# Side-chain replacements in a nanobody against a DUF306 protein

The target was the DUF306 domain-containing protein of Leadbetterella byssophila.

Target sequence: MLVVLLSSCADLKEETQYNGALSGGEFEISSLLRNKWRLEAYETGPVSKSVLIEFRPQKNLQGNYILSGISAVNFFEAGFHVGKENALQIAQLSVTEIAGMKAEMEFEEEYFRRLSEIKAYFFRNSRLVLTDLKGHEMIFRPEK

Starting nanobody sequence: EVQLVESGGGLVQAGGSLRLSCVASGITLGNRLAAWYRQPPGNERDWVATILGSSAYYADSVKGRFTVSRDNAKNTLYLQMNSLEPEDTATYYCWDSYNRIWGQGTLVTVSS

In silico complex, binder last:
């Protein structure tokens, strides 16, 4: 974390962070913290429901950093841990129990299943990409 | 100009071993997520193994028999396949997550 932040943690623009080096650049937790992120697509195509997430620098009681957000109808929190070489682990997902329409509930079920399977992250074309081991992607744009 | 090129496939008897290579050009594989898939004749492409940093993950059908590794100095991903079975017959592809690119594949035929 860190050397990129020598002058300030908000020093780097999202444009300069979006691709680091095109092939094999290092990714830092500070890049995740820089923006709120809006779900734009899965590997299968665009999504139609609203999901906004934020990686936060505060730690929970288990010592993990906090990932929080608003899915279609529910608020959620999880712990996250950034490992070496773009590894990302999501743990201890907690979701509110607000009832929504059937389509919203089905969307949220898939969204949280995918989120629980994430193992890595990287930046591609100014997007945050979260992926599992089999290349199932969750693609987020920076929120303005 | 970015490509992945697999090699090392061929005909082998059941119980034998092969080592596949995937050489990247135009990109650096680095420590990013990379994977091997295989497509048996007339079937869908199946996930085989993934390497992420120093960690390796395997489909249940190959666990204990296959080992994925990489050599960053050669920009190459490897799949060591031991104790081959006829069911392992497939075209094997490497895949780079970051660029979403596939190699052209290398055919492995395991005869009984």
């Amino acid at each position: 974390m860190l050397v990129v932040l020598l002058s300030s943690c908000a020093d780097l623009k999202e444009e300069t962070q979006y691709n680091g080096a095109l092939s094999g650049g290092e990714f830092e937790i500070s890049s995740l913290l820089r923006n709120k992120w809006r779900l734009e697509a899965y590997e299968t195509g665009p999504v139609s429901k609203s999901v906004l997430i934020e990686f936060r620098p505060q730690k929970n009681l288990q010592g993990n950093y906090i990932l929080s957000g608003i899915s279609a109808v529910n608020f959620f929190e999880a712990g996250f841990h950034v490992g070496k070489e773009n590894a990302l682990q999501i743990a201890q997902l907690s979701v509110t129990e607000i009832a929504g329409m059937k389509a919203e509930m089905e969307f949220e079920e898939e969204y949280f299943r995918r989120l629980s399977e994430i193992k890595a992250y990287f930046f591609r074309n100014s997007r945050l990409v979260l992926t599992d081991l089999k290349g199932h992607e969750m693609i987020f744009r920076p929120e303005k | 100009e970015v490509q992945l090129v697999e090699s090392g496939g061929g005909l082998v008897q059941a119980g034998g071993s092969l080592r596949l290579s995937c050489v990247a050009s135009g990109i650096t594989l680095g420590n990013r997520l990379a994977a091997w898939y295989r497509q048996p004749p007339g079937n869908e492409r199946d996930w085989v193994a993934t390497i992420l940093g120093s960690s390796a993950y395997y489909a249940d059908s190959v666990k204990g028999r296959f080992t994925v590794s990489r050599d960053n100095a050669k920009n190459t991903l490897y799949l060591q396949m031991n104790s081959l079975e006829p069911e392992d017959t497939a075209t094997y592809y490497c895949w780079d997550s970051y660029n979403r690119i596939w190699g052209q594949g290398t055919l492995v035929t395991v005869s009984s």

All structures and effects on binding were computational predictions, and none was measured.

1. The first mutant combined T28V and Y57S. Binder T28, in CDR1, had no stable target contact, while Y57, in CDR2, rested against target L133. With these replacements, predicted engagement was greatly impaired, and the starting design remained the parent. The mutant could not be placed reliably on the target, possibly because serine was too small to cover L133.

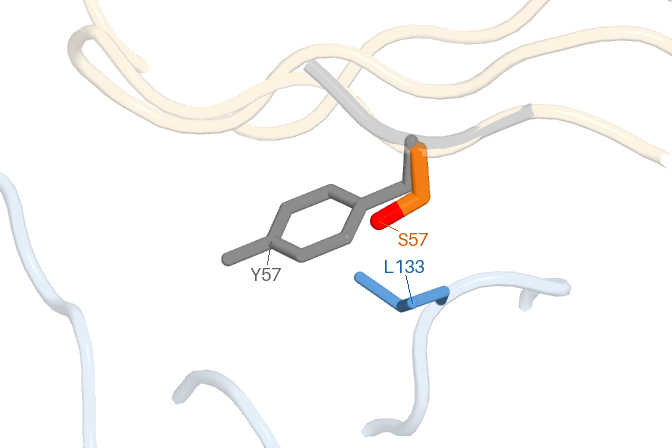
Y57S beside target L133, overlaid on the parent's pose, with the old side chain gray, the new one orange and the target blue. These views use one predicted model apiece and draw its polar contacts as dashes; the text follows the consensus of the predictions, so the two can differ.

2. Y57I was paired with W95L, replacing the binder rings that lay against target L133 and G135, respectively. The pair was likely a major setback and was discarded. No dependable binding mode emerged. Both new residues were hydrophobic, suggesting that ring size or shape mattered at one or both sites.

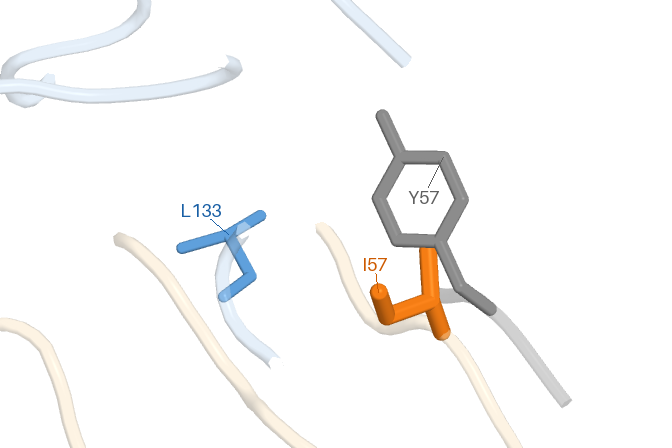
Y57I beside target L133.

3. W95N and R100H altered CDR3, where W95 touched target G135 and R100 formed a salt bridge with target E137 while lying against the like-charged target R124. In the computational screen, the pair was predicted to weaken binding and was not kept. Its pose was uncertain. Histidine, shorter and mostly neutral, may have been a poor partner for E137, although W95N could also have contributed.

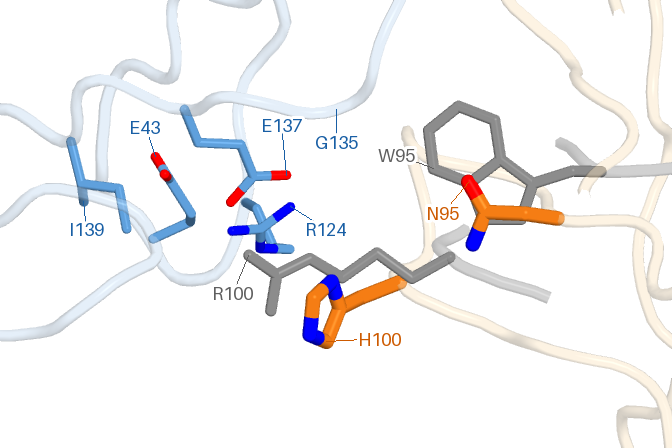
R100H and W95N near target R124, G135 and E137.

4. G53N and Y98S were made together. Binder G53 grazed target E85, and Y98 contacted target F122 and hydrogen-bonded to the F123 backbone. This mutant probably bound less strongly, according to the prediction, and the parent stood. No reliable contacts could be assigned, but serine plausibly lacked the reach to serve both F122 and F123.

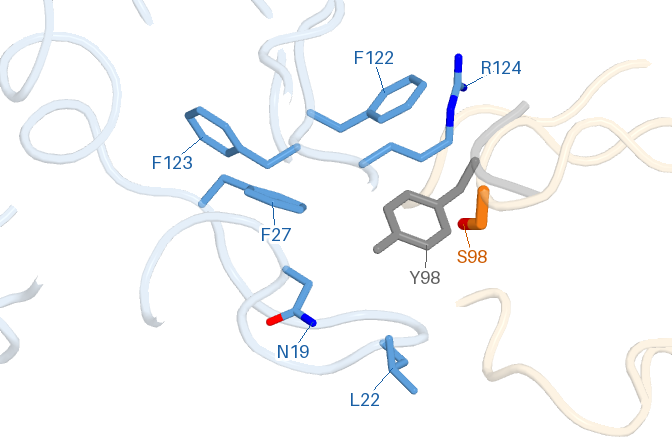
Y98S overlaid on the parent's pose, near target F122, F123 and R124.

5. T28S changed a binder residue without lasting contacts, and L52F changed the CDR2 leucine seated on target A87 and A120. Introducing both sharply lowered predicted binding, so neither was retained. The complex was poorly defined. A rigid ring may have fitted badly where leucine approached the alanines closely.

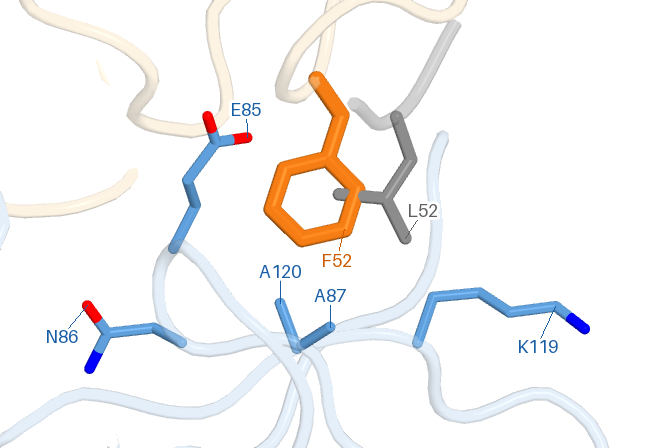
L52F near target A87, K119 and A120.

6. T28H and R32W, at CDR1 positions with no persistent target contact, accompanied L52Y, at the leucine facing target A87 and A120. The resulting sequence was modelled as binding more loosely and was set aside. It had no trustworthy pose. Crowding by a ring at position 52 was again plausible, but could not be separated from the CDR1 changes.

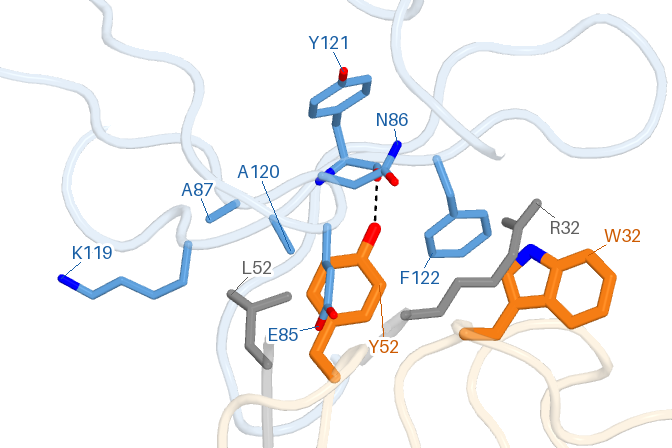
L52Y and R32W with target E85, A87, A120 and F122.

7. This mutant carried T28Q, W95T and R100F. Binder T28 had no regular partner, W95 met target G135, and R100 met target R124 and E137. Once the binder took on these changes, its expected engagement was severely impaired, and the parent was kept. No convincing pose was found. Phenylalanine could not supply a salt bridge, and threonine offered much less surface than tryptophan; either loss might have mattered.

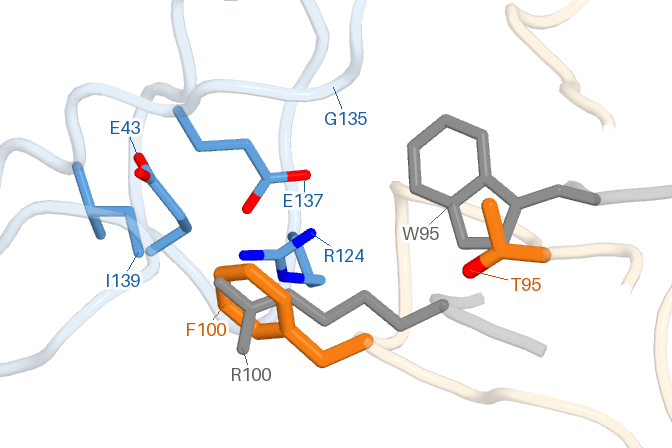
R100F and W95T near target R124, G135 and E137.

8. N31K was combined with S97M. Binder N31 touched and hydrogen-bonded to target E85, whereas S97, in CDR3, only skimmed target F122, R124, T131 and E137. The pair was a predicted improvement, and the mutant became the parent. M97 lay against target L133, K134 and G135, binder L33 gained contact with target A120, and K31 merely brushed target A21. The longer, nonpolar methionine probably filled space that serine had left empty, although its effect was not isolated.

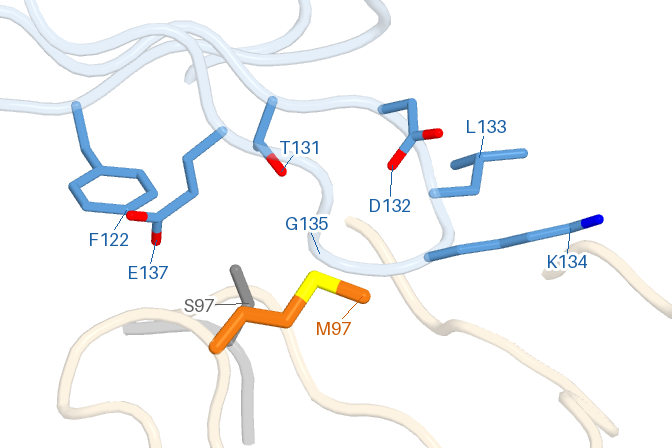
S97M among target F122, L133, K134 and G135.

9. A34L, M97F and Y98R followed. Binder A34 had no stable contact, and M97 lay along target L133 to G135. Y98 touched target F122 and R124 and hydrogen-bonded to F123 and R124. The screen predicted stronger binding, and all three replacements passed into the parent. F97 contacted target F122, L133 and G135, while R98 stayed on F122 and formed a salt bridge with target E28. Both made backbone hydrogen bonds to R124. L34 found no partner, and binder L33 lost its packing against target A120. The gain may have come from the ring spanning a hydrophobic patch, the new charge pair, or both.

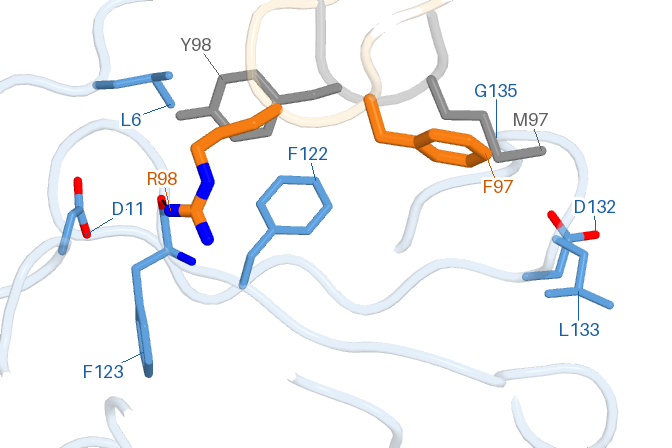
M97F and Y98R near target F122, F123, L133 and G135.

10. G30P in CDR1 and N99Q in CDR3 replaced residues that did not consistently touch the target. The mutant was predicted to bind about as strongly as the parent, which was retained. Neither new residue engaged the target, but the pose shifted: binder L52 reached target K119, R98 hydrogen-bonded to target N86, and R100 settled against target E137. These added contacts brought no evident benefit.

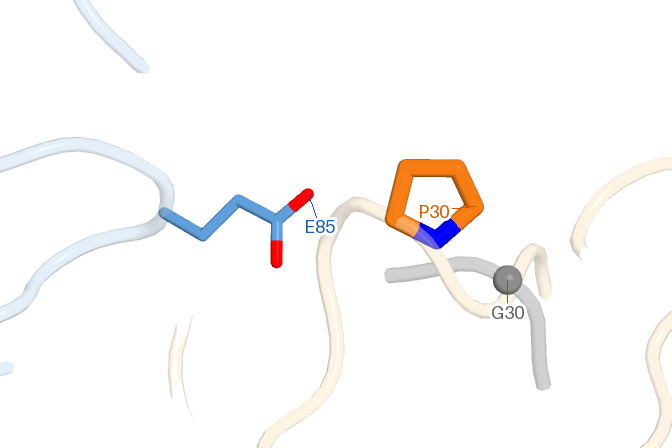
G30P with target E85.

11. L33S was paired with G53D. Binder L33 lightly touched target A120 and T131, and the G53 backbone hydrogen-bonded to target E85. Introducing the pair greatly lowered computed binding, and it was dropped. S33 had no stable contact, and D53 only grazed target G83 to A87. Binder F97 lost its hydrogen bond to target R124, although L52 and R100 gained packing. A carboxylate close to E85 may have been repelled, or the turn may have needed glycine's flexibility.

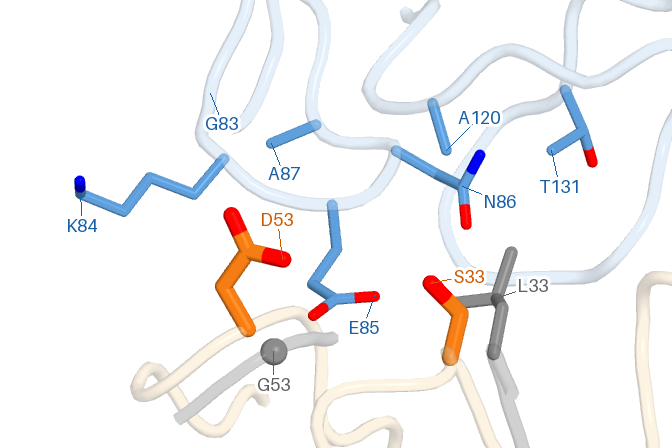
G53D and L33S with target G83 to A87, A120 and T131.

12. K31N, F97S and R98Y restored three starting residues. Binder K31 had no steady partner, F97 covered target F122, L133 and G135, and R98 paired with target E28. This sequence bound far more loosely in the prediction and was not carried forward. In a shifted pose, the original contacts of binder N31, W95 and Y98 returned, but S97 scarcely reached the target and binder W47 lost a hydrogen bond to the L133 backbone. Uncovering the hydrophobic patch was a likely cause. Only A34L distinguished this mutant from the start, so it seemed insufficient to explain the earlier gains.

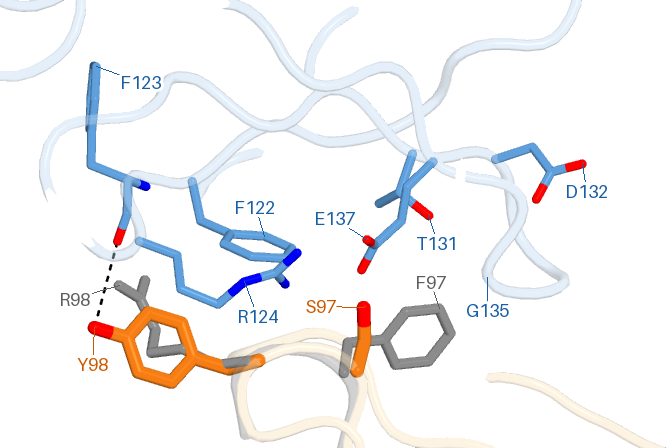
F97S and R98Y near target F122, F123, R124 and G135.

13. L33S was next combined with L52I. Binder L33 bordered target A120 and T131, and L52 sat on target A87 and A120. With both changes, modelled engagement was impaired, leaving the parent in place. I52 kept the alanine contacts and added target K119, and binder W47, F97 and R100 gained packing. However, S33 made no lasting contact, and binder G53 lost its hydrogen bond to target E85. These mixed changes did not clearly explain the result.

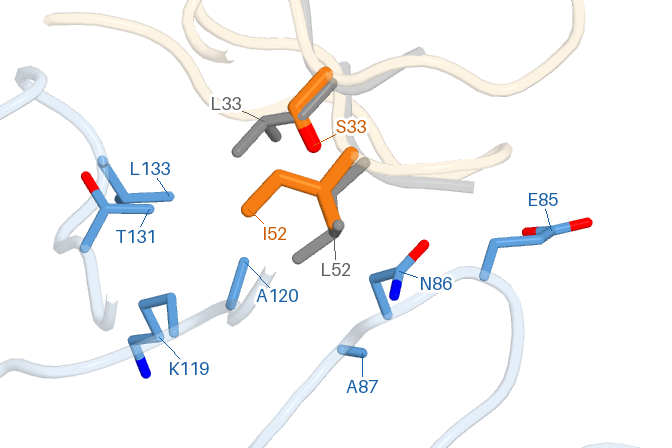
L52I and L33S near target A87, K119, A120 and T131.

14. T50E and F97W altered two binder neighbours of target L133. T50 touched it and hydrogen-bonded to its backbone, while F97 also reached target F122 and G135. The combination was likely a large setback and was rejected. The mutant had no well-defined pose. Glutamate may have buried a charge beside the leucine, or tryptophan may have exceeded the available space.

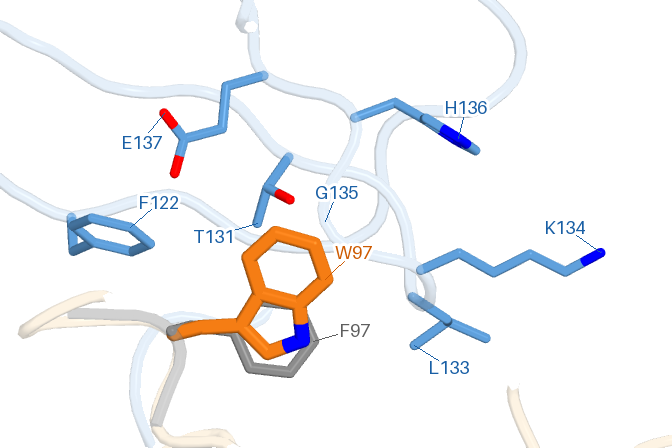
F97W overlaid on the parent's pose, near target F122, L133 and G135.

15. L52Y and G53A replaced adjacent CDR2 residues, the leucine on target A87 and A120 and the glycine hydrogen-bonded to target E85. The mutant was expected to bind much less strongly, and the parent was unchanged. Its placement was unreliable, as with every mutant bearing a ring at position 52. This suggested limited room there, although each had carried other replacements.

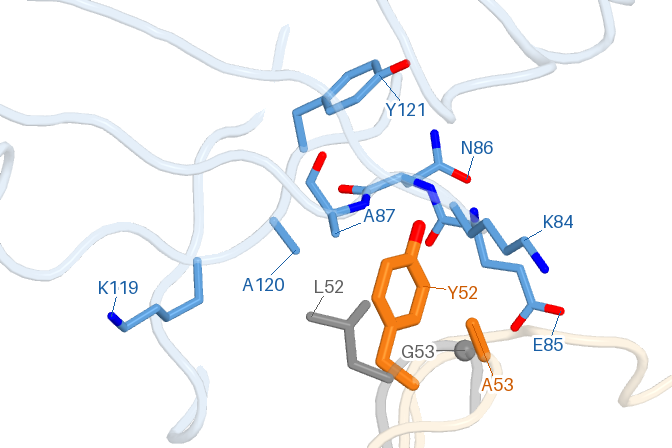
L52Y and G53A overlaid on the parent's pose, near target E85, A87 and A120.

16. S54G, F97T and R100K were introduced together. Binder S54 brushed target E85, F97 spanned target F122, L133 and G135, and R100 engaged target R124 and E137. Their introduction lowered predicted binding steeply, and none was kept. G54 still brushed E85, and K100 preserved the E137 salt bridge but no longer lay against R124. T97 packed only against F122, and binder R98 lost its backbone hydrogen bond to R124. Reduced coverage at position 97 probably contributed, and extra packing by binder W47 and L52 did not compensate.

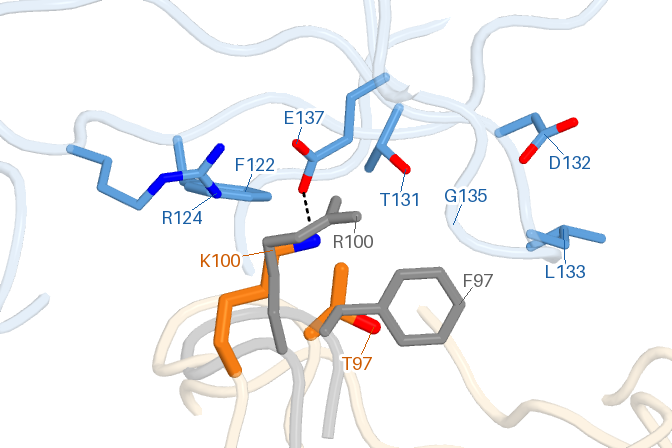
F97T and R100K near target F122, R124, L133 and E137.

17. This mutant contained K31F, L33S and R98M. Binder K31 had no regular contact, L33 skimmed target A120 and T131, and R98 engaged target E28, F122 and R124. The sequence was computed to bind far more loosely and was discarded. No credible pose was obtained. Methionine lacked arginine's polar tip, and since every mutant containing L33S fared poorly, L33 may have helped support the binding loops.

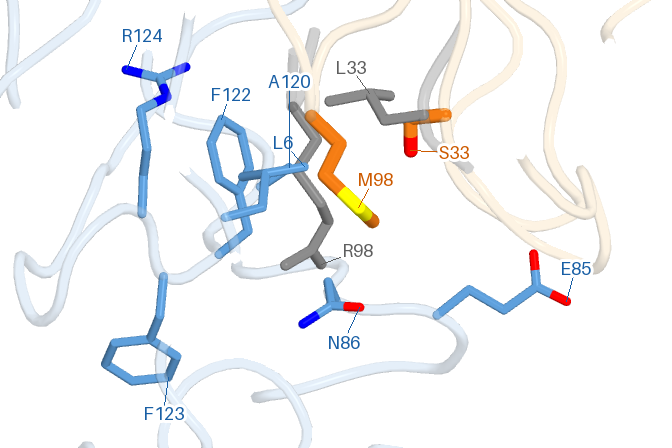
R98M and L33S overlaid on the parent's pose, near target A120, F122 and R124.

18. R98Q was paired with I101V in CDR3. R98 lay on target F122 and formed the salt bridge with target E28, while I101 had no stable contact. With these replacements, predicted engagement was enhanced, and the mutant was adopted. Q98 gave up the salt bridge, kept the F122 contact and the backbone hydrogen bond to target R124, and added a hydrogen bond to the target F123 backbone. V101 had no partner. Binder K31 gained a salt bridge with target E85 as G53 lost its bond to that residue. The rearranged polar contacts may have suited the site better, although an indirect effect of V101 was not excluded.

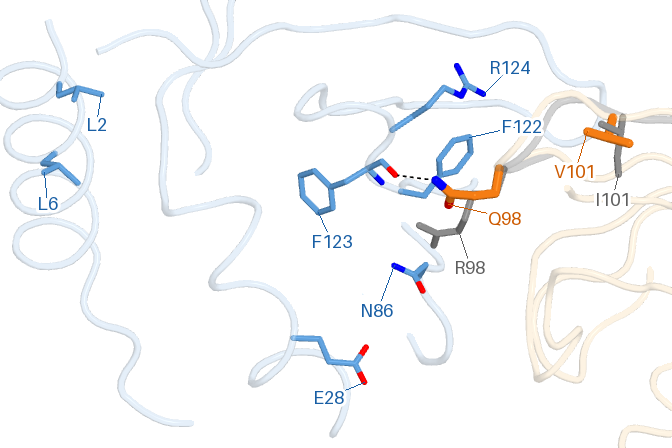
R98Q and I101V with target E28, F122, F123 and R124.

Mutant 18 was the best design overall, differing from the start by N31K, A34L, S97F, Y98Q and I101V. It was predicted to bind far better than the starting nanobody, and its interface was modelled with moderate confidence.

Final nanobody sequence: EVQLVESGGGLVQAGGSLRLSCVASGITLGKRLLAWYRQPPGNERDWVATILGSSAYYADSVKGRFTVSRDNAKNTLYLQMNSLEPEDTATYYCWDFQNRVWGQGTLVTVSS

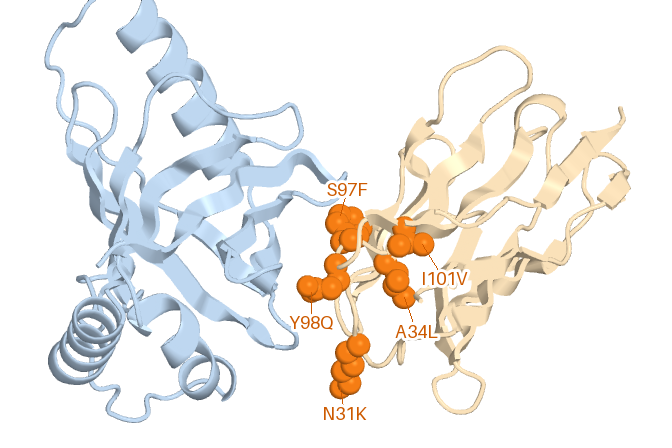
The final complex, with the target pale blue, the binder pale orange and the side chains that differ from the start as orange spheres.

Overall, the predictions favored a sizeable hydrophobic residue at binder position 97, with phenylalanine covering target F122, L133 and G135 in the best designs. At 98 they favored a long side chain with a polar end, such as glutamine, able to lie on F122 and reach the target F123 backbone. The backbones of both binder residues hydrogen-bonded to target R124. Leucine at 52 suited target A87 and A120, and positive residues at 31 and 100 paired with target E85 and E137. Binder T50 and Y57 held target L133, while framework Y37 and W47 held target K134.

The predictions disfavored mutants with small polar residues or tryptophan at binder position 97, serine or methionine at 98, rings or isoleucine at 52, glutamate at 50, or replacements of L33, G53, Y57, W95 or R100. Because every mutant carried several replacements, these preferences were inferred from combinations. They pointed to a binder that covers the target's F122 and L133 patch and keeps the neighbouring backbone hydrogen bonds, without adding bulk opposite A87 and A120.